Antibody recognition of a mixed polar and hydrophobic surface

A surface that mixes charges, hydrogen-bonding groups and hydrophobic patches requires its partner to cover the nonpolar atoms without stranding the polar ones. Here that surface spans strands, helices and loops of a dinitrogenase iron-molybdenum cofactor biosynthesis domain-containing protein from Shuttleworthia, and the partner is an antibody Fv.

Target sequence: MPDRRIPMGLNYVAVTYDAGKPIPRFEKASYFNIYYVKAGKYSHGQMLSTLDIPADQLVDQLTAMRIKRVIARDFAPKSMALLRKAGIEFYGFSGGTDAAIAAYTRGELSPL

Starting Fv: VH: QVQLVESGPGLVQPSQSLSITCTVSGFSLTSYELHWVRQSPGKGLEWLGVIEPLSDADYNAAFISRLSITKDNSKSQVFFKMNSLQPNDTAVYYCDRMFSALTGEDYWGQGTLVTVSA VL: DVLMTQSPLSLPVSLGDQASISCRSSQTLSSLTGVNFLEWYLQKPGQSPKLLIYKASERFYGVPDRFSGSGSGTDFTLKISRVEAEDLGVYYCFQNKHTPYTFGGGTKLEIK

Structure prediction before any mutation:
Amino acid sequence: MPDRRIPMGLNYVAVTYDAGKPIPRFEKASYFNIYYVKAGKYSHGQMLSTLDIPADQLVDQLTAMRIKRVIARDFAPKSMALLRKAGIEFYGFSGGTDAAIAAYTRGELSPL
Amino acid sequence: QVQLVESGPGLVQPSQSLSITCTVSGFSLTSYELHWVRQSPGKGLEWLGVIEPLSDADYNAAFISRLSITKDNSKSQVFFKMNSLQPNDTAVYYCDRMFSALTGEDYWGQGTLVTVSA
Amino acid sequence: DVLMTQSPLSLPVSLGDQASISCRSSQTLSSLTGVNFLEWYLQKPGQSPKLLIYKASERFYGVPDRFSGSGSGTDFTLKISRVEAEDLGVYYCFQNKHTPYTFGGGTKLEIK
């Protein structure tokens, strides 16, 4: 029988996004690009607007969306505490969204 | 506009295999999960499994020994195959772009009735 | 597996009545930060289920405000403040915190 183990959950990664610019700070993002990532590969899903989401609720929204990993330029200390409480790994990166997700997928980023 | 259409055999003999094809339009299977749910008089609604954007599948443990979900992204088709059917597998089978807070949308196929007879 | 127990199984009402449907889960459906992974669906005869409520209390797009959801942890309630004929059908609660995802057994809302 082939190995058909049930995966440990969803493999979605959120990357902050600001069109034509490097990825912004977690709290300053107007958009997130959502990627599905597994086994050294990724696929872009959709872009999510965070314009209508208060900054202090972003972590709850990510939890509701089942996102376990977030990449941003950087994070405020309060956001880091909330992300840790929610069980969400978070990563810093300087560069564009495509470079961020590629570096993550290659295992080049370490969680903060 | 998003559509999901199940195509199945209708009638299956006991111990035989069931194959259902879900043909989707209005979205890419590389960007969305596709779920399978069935509804029967004896068990009600049951989640059966999901195929993920990178083509891995996750199954309800009760079905994992006899269920295979695969897809062909270029054809926009998801394939559901279940072996060793018995009369209590009689149900309406749905493919489902299941609601999540991530997608914000809820799309079910119309369902296809599968009857397992003697 | 998470057991979802609905009550009542059948709920006869007169038009204009309030209706209340209970759903209990065998495990908490709340995240550590309070997000509830509980949904309510209505299935009318001959149709697939349609989403009414997500996150236990959030109305899906187009759902009338006479529908309200409440609860957390393991106890959840759907209320209809004034039943109309279009509300008749079978209501299901659904949890999507733990795989396999599971539905309640249903509550049939019907006219006396």
């Amino acid at each position: 029988m082939p190995d058909r183990r049930i995966p440990m959950g969803l493999n979605y990664v959120a990357v902050t996004y600001d069109a034509g610019k490097p990825i912004p700070r977690f709290e300053k993002a107007s958009y997130f690009n959502i990627y599905y990532v597994k086994a050294g590969k990724y696929s872009h899903g959709q872009m999510l607007s965070t314009l209508d989401i208060p900054a202090d609720q972003l972590v709850d929204q990510l939890t509701a969306m089942r996102i376990k990993r977030v990449i941003a330029r950087d994070f405020a200390p309060k956001s880091m505490a909330l992300l840790r409480k929610a069980g969400i790994e978070f990563y810093g990166f300087s560069g564009g969204t495509d470079a961020a997700i590629a570096a993550y997928t290659r295992g080049e980023l370490s969680p903060l | 506009q998003v559509q999901l259409v199940e195509s199945g055999p209708g009638l299956v003999q006991p111990s035989q295999s069931l194959s259902i094809t879900c043909t989707v339009s209005g979205f890419s299977l590389t960007s969305y999960e596709l779920h399978w749910v069935r509804q029967s008089p004896g068990k009600g609604l049951e989640w059966l499994g999901v195929i993920e954007p990178l083509s891995d599948a996750d199954y309800n443990a009760a079905f994992i020994s006899r269920l295979s979900i695969t897809k062909d992204n270029s054809k926009s088709q998801v394939f559901f195959k279940m072996n060793s059917l018995q009369p209590n597998d009689t149900a309406v089978y749905y493919c489902d772009r299941m609601f999540s807070a991530l997608t914000g949308e809820d799309y079910w196929g119309q369902g296809t009735l599968v009857t397992v007879s003697a | 597996d998470v057991l979802m127990t609905q009550s009542p199984l059948s709920l006869p009402v007169s038009l204009g009545d309030q209706a209340s449907i209970s759903c209990r889960s065998s495990q908490t459906l709340s995240s550590l930060t309070g997000v509830n992974f509980l949904e309510w669906y209505l299935q009318k005869p001959g149709q697939s289920p349609k989403l009414l409520i997500y996150k236990a209390s959030e109305r899906f797009y187009g759902v009338p405000d006479r529908f309200s959801g409440s609860g957390s942890g393991t106890d959840f309630t759907l209320k209809i403040s004034r039943v109309e004929a279009e509300d008749l059908g079978v209501y299901y609660c659904f949890q999507n915190k733990h795989t396999p995802y599971t539905f309640g057994g249903g509550t049939k809302l019907e006219i006396k």

All structures and binding outcomes here are predicted, not measured. Numbering runs sequentially along each chain. Binder residues carry VH or VL, and unprefixed residues are the target's. Each candidate is built on and compared with the reference, the best design so far.

The first candidate combines VH P53→K, VH D58→S and VH T103→N. The original residues respectively rest on Y36, meet I6 and graze Q46. Predicted binding verdict: greatly worsened. No reliable pose emerges, so the cause stays open and the starting Fv remains the reference.

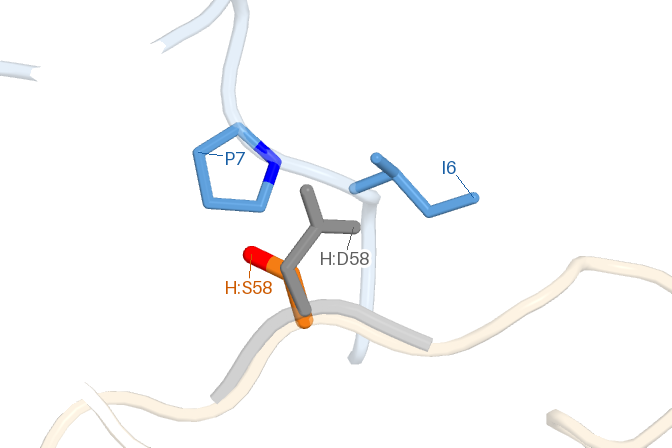
VH D58→S near I6 and P7, overlaid on the reference pose, with the old side chain gray, the new orange and target residues blue. The close-ups each come from a single predicted structure, whose polar contacts are dashed; the text counts only contacts that most of the models share.

Next come VH A101→P, VH T103→S and VL V35→I. The alanine touches A64 and M65, the threonine grazes Q46, and the valine covers D60, T63 and A64. Computed affinity after these replacements: reduced. Proline loses M65, isoleucine loses D60, and serine still grazes Q46. VL T33 also loses its hydrogen bond to D60, suggesting a poorer fit along this helix.

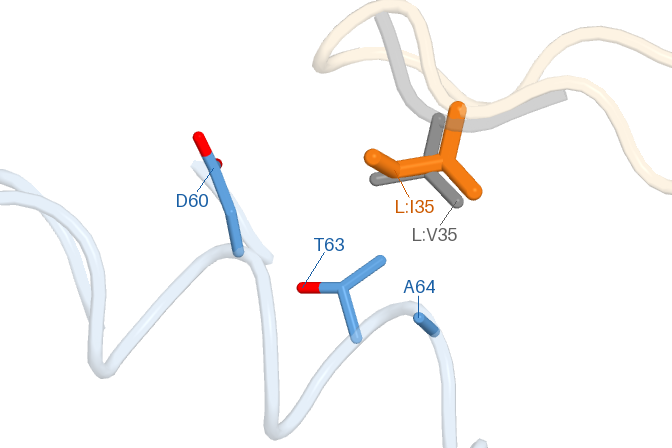
VL V35→I beside D60, T63 and A64.

VH S31→A, VH P53→G and VH T103→Y alter residues touching G45, Y36 and, faintly, Q46. Applied together, they are predicted to yield a far looser binder. No dependable pose results; glycine may make CDR-H2 too flexible, but its effect is not isolated.

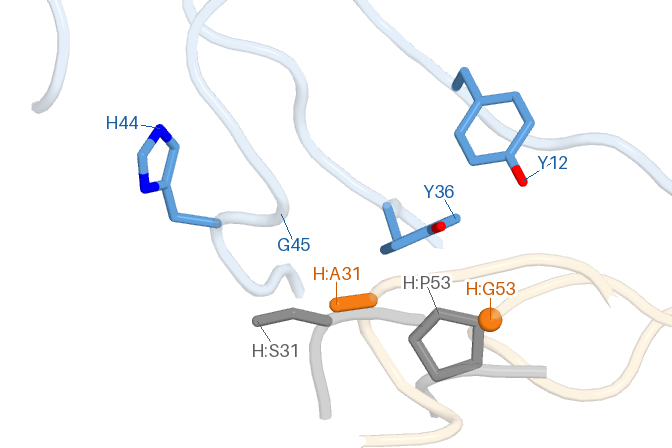
VH S31→A and VH P53→G with Y12, Y36, H44 and G45.

VH Y32→F, VH E52→S and VH D56→F change polar contacts. The tyrosine hydrogen-bonds to Q46, the glutamate to Y36, and both acids form salt bridges with K38. The replacements leave the modelled hold much looser. The pose is unresolved, though removing both countercharges to K38 is a plausible cost.

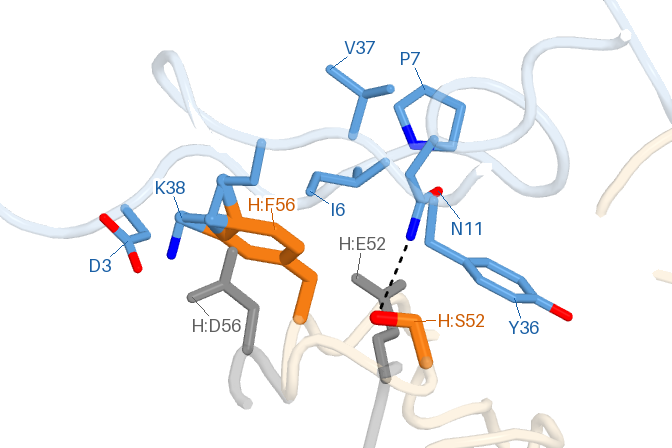
VH E52→S and VH D56→F near Y36 and K38.

Another candidate carries VH L54→Y, VH D58→F and VL N96→W. The leucine lies across Y36, V37, K38, K41, Y42 and S43, the aspartate meets I6, and the asparagine hydrogen-bonds to R66. Expected effect on binding: probable severe impairment. No trustworthy pose is found, and any of the added rings could crowd the interface.

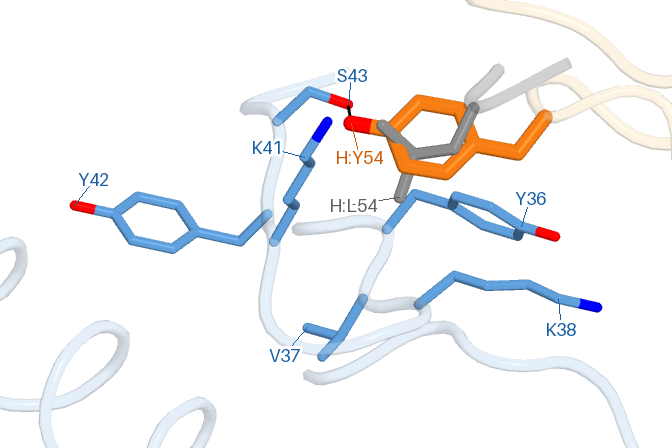
VH L54→Y against the strand residues Y36, K38, Y42 and S43.

VH S31→D, VH E52→I and VH L102→Q replace a serine on G45, a glutamate paired with Y36 and K38, and a leucine against Y12, I34 and M65. Computed binding verdict: greatly worsened. Without a credible pose, the lost salt bridge is only one possible explanation.

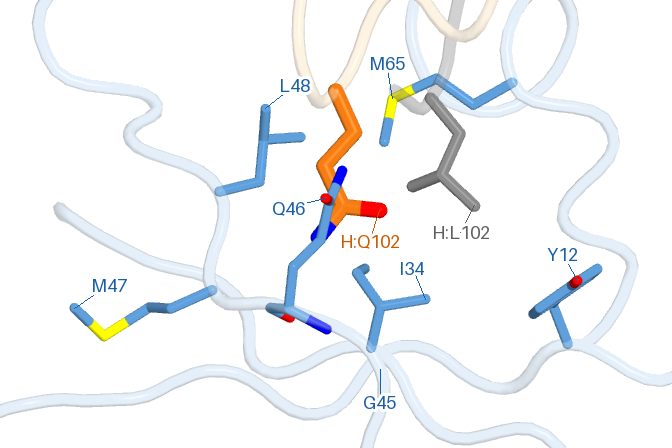
VH L102→Q overlaid on the reference pose, near Y12, I34, Q46 and M65.

VH Y32→E, VH L54→M and VH D58→S alter the partners of Q46, the strand patch around Y36, and I6. Predicted affinity afterward: sharply reduced. The new contacts are uncertain, although flexible methionine may fit the patch less well than leucine.

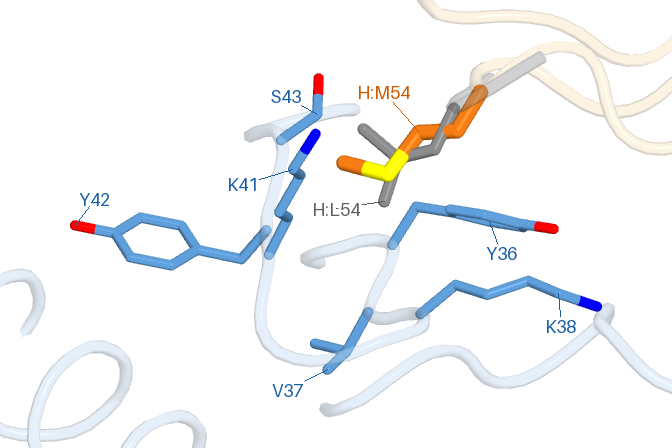
VH L54→M beside Y36, K38, K41 and S43.

In VH T103→Q, VL F37→D and VL Y101→W, the phenylalanine covers T63, A64 and R66, while the threonine and tyrosine only brush Q46 and R66, respectively. This set is expected to yield a much looser binder. No pose is assured, but a carboxylate probably substitutes poorly for a ring lying on the helix's methyl groups.

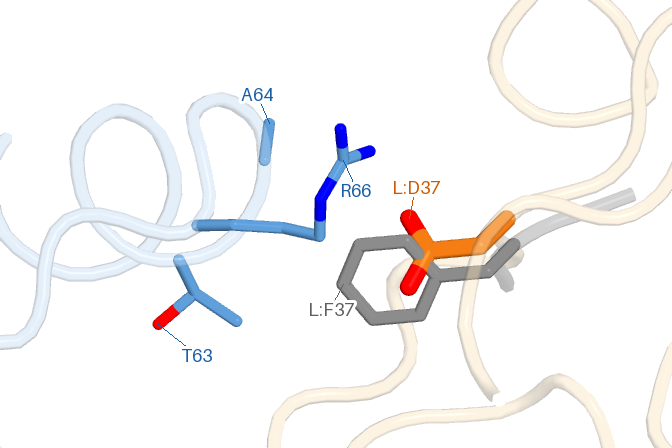
VL F37→D facing T63, A64 and R66.

VH D58→Y, VH T103→P and VL Y101→W change the aspartate on I6 and the same light contacts with Q46 and R66. They leave the predicted hold tighter, and all three enter the reference. Tyrosine spans R4, I6 and M8, tryptophan lies against M8 and R66, and proline has no persistent contact. Aromatic cover of the target's N-terminal loop plausibly outweighs the lost contacts of VH L54 with Y42 and VH A101 with M65. No replacement earns sole credit, and the same tryptophan did not rescue the preceding candidate.

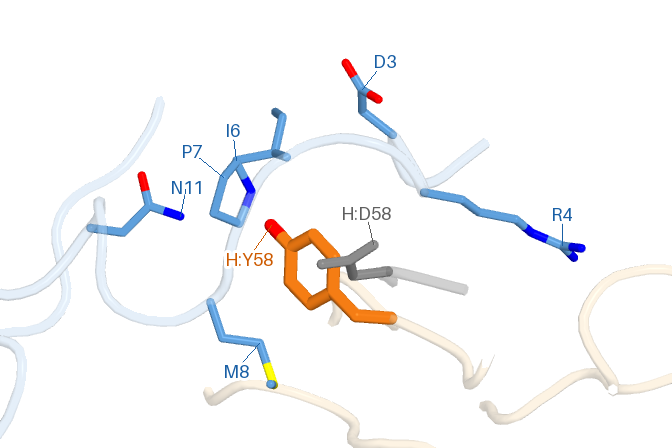
VH D58→Y alongside R4, I6 and M8.

On this reference come VH S100→N, VH L102→N and VL E58→D. The serine grazes Q46, the leucine now touches Q46, L48 and M65, and the glutamate has no lasting contact. Computed effect on binding: probable improvement, and all three are carried forward. Both asparagines hydrogen-bond to Q46, and VH N102 also bonds to the M47 backbone while retaining M65. VL D58 stays unengaged. Short amides seem to suit this strand's exposed polar groups, though their separate contributions are unknown.

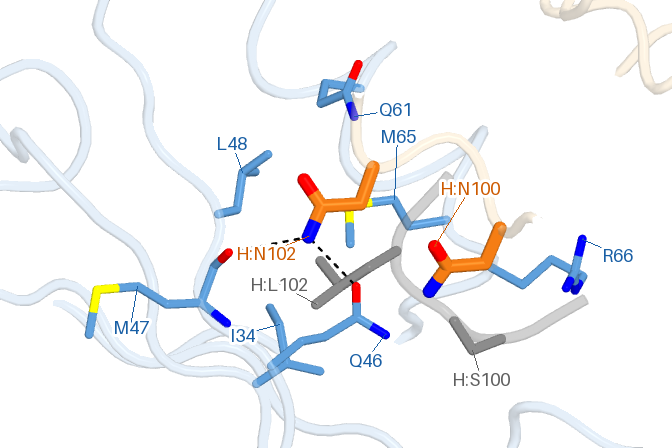
VH L102→N and VH S100→N near Q46, M47 and M65.

VH E33→S, VH P53→R and VH L54→I replace a glutamate hydrogen-bonded to Y12, the proline on Y36 and the leucine across the strands. Modelled binding verdict: greatly worsened. No clear pose remains; losing the Y12 bond or reshaping CDR-H2 could be responsible.

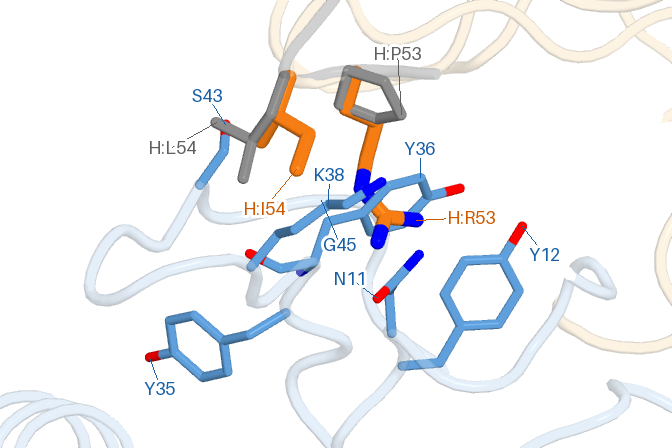
VH L54→I and VH P53→R overlaid on the reference pose, near Y12, Y36 and K38.

VH Y32→H, VH L54→G and VH N100→Y change that leucine and two partners of Q46, the tyrosine now packing against it and the asparagine hydrogen-bonding. Expected affinity after these replacements: sharply reduced. Histidine keeps Q46, glycine scarcely reaches Y36, and the new tyrosine meets M65 instead of Q46. VH S31 and VH I64 lose hydrogen bonds to H44 and R4, and VH D56 loses packing on K38. Stripping the strand patch of its cover probably unsettles the wider interface.

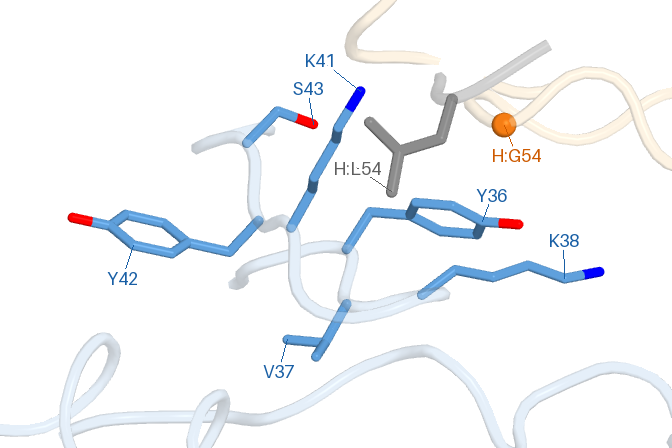
VH L54→G with Y36, K38, Y42 and S43.

VH P53→K, VH N102→R and VL F37→Y enlarge the proline on Y36, the asparagine bonded to Q46 and M47, and the ring over T63, A64 and R66. They are predicted to yield a far looser binder. No pose can be trusted, but long cations may be ill suited to sites held by compact, neutral residues.

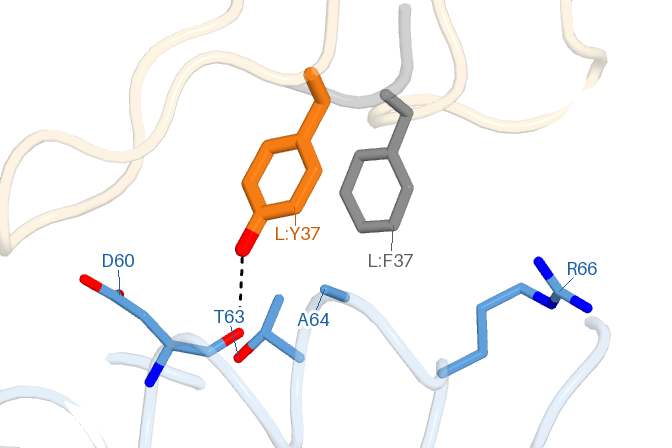
VL F37→Y beside D60, T63, A64 and R66.

The next candidate has VH Y58→F, VL S31→E and VL V35→S. In the current reference the tyrosine touches M8 and hydrogen-bonds to K38, the serine brushes T63, and the valine covers D60, T63 and A64. The replacements leave the computed hold looser. Phenylalanine meets R4 and I6 instead, glutamate rests on T63, and the new serine hydrogen-bonds to D60. Meanwhile VH I64 releases R4 and VL T33 releases K85. The new bonds apparently fail to repay these losses and that of the K38 bond.

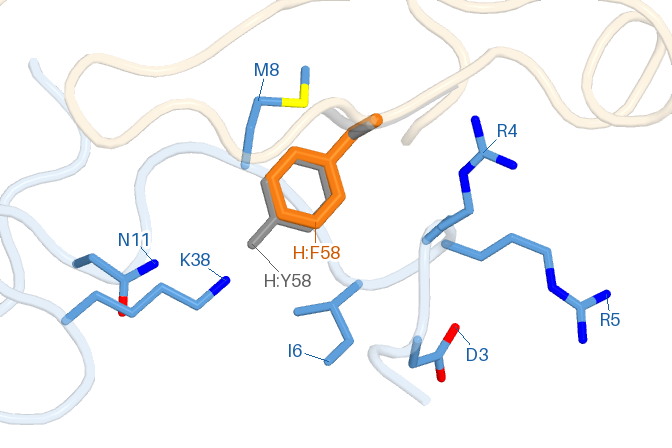
VH Y58→F among R4, I6, M8 and K38.

VH S31→D, VH Y58→N and VL S31→G replace a serine that touches G45 and bonds to the H44 backbone, the tyrosine at M8 and K38, and the serine near T63. Modelled effect on binding: probable severe impairment. The pose shifts. Asparagine keeps M8 without K38, aspartate only skims H44 and Q46, and glycine skims D60. VH E33 gains a salt bridge to R66 and VL L32 reaches D60 and K85, but VH L54 loses K41, and CDR-H3 loses hydrogen bonds to Q46 and Q61. The shift appears to cost more than it recovers.

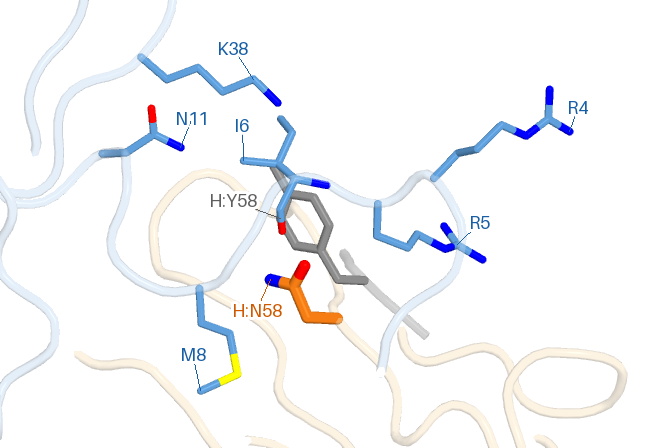
VH Y58→N near R4, I6, M8 and K38.

VH Y32→T, VH L54→V and VL S31→H alter the ring on Q46, the leucine across the strands and the serine near T63. Predicted binding verdict: greatly worsened. Threonine only brushes Y12 and G45, valine retains just Y36 and K38, and histidine meets T63 and A86. VH S31 trades G45 for S43 and VH P103 gains L48, while VH D56 loses packing on K38 and VH I64 its bond to R4. Valine may be too short to span the patch.

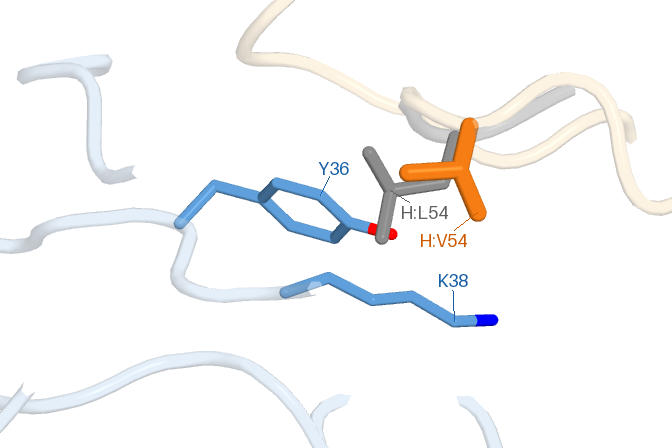
VH L54→V beside Y36 and K38, with the reference overlaid on the candidate's pose.

The best design therefore carries VH D58→Y, VH S100→N, VH L102→N, VH T103→P, VL E58→D and VL Y101→W. It is predicted to bind far better than the starting Fv, with moderate confidence in its interface.

Final Fv: VH: QVQLVESGPGLVQPSQSLSITCTVSGFSLTSYELHWVRQSPGKGLEWLGVIEPLSDAYYNAAFISRLSITKDNSKSQVFFKMNSLQPNDTAVYYCDRMFNANPGEDYWGQGTLVTVSA VL: DVLMTQSPLSLPVSLGDQASISCRSSQTLSSLTGVNFLEWYLQKPGQSPKLLIYKASDRFYGVPDRFSGSGSGTDFTLKISRVEAEDLGVYYCFQNKHTPWTFGGGTKLEIK

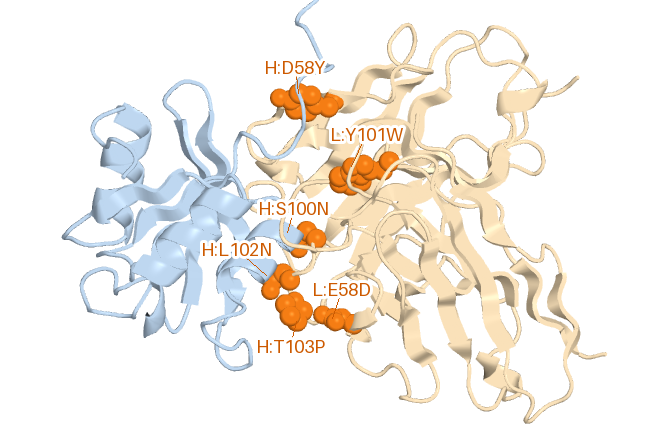
The final complex, with the target pale blue, the binder pale orange and side chains that differ from the start as orange spheres.

The predictions favor matching each part of this surface in kind. The N-terminal loop suits aromatics: VL W101 against M8 and R66, and VH Y58 against M8 with a hydrogen bond to K38. The strand at Q46 and M47 suits the short amides VH N100 and VH N102. Around Y36, the favored arrangement keeps nonpolar VH P53 and VH L54, flanked by small VH S31, aromatic VH Y32, and the acids VH E33 at Y12 and VH D56 at K38. The helix at T63 and A64 takes hydrophobic cover from VH A101, VL V35 and VL F37.

The predictions argue against disturbing VH S31, VH Y32, VH P53, VH L54 or VL F37, since every candidate that does so fares far worse, and against gaining peripheral contacts at the expense of established ones. Because the replacements always come in groups, these preferences for single positions remain inferences.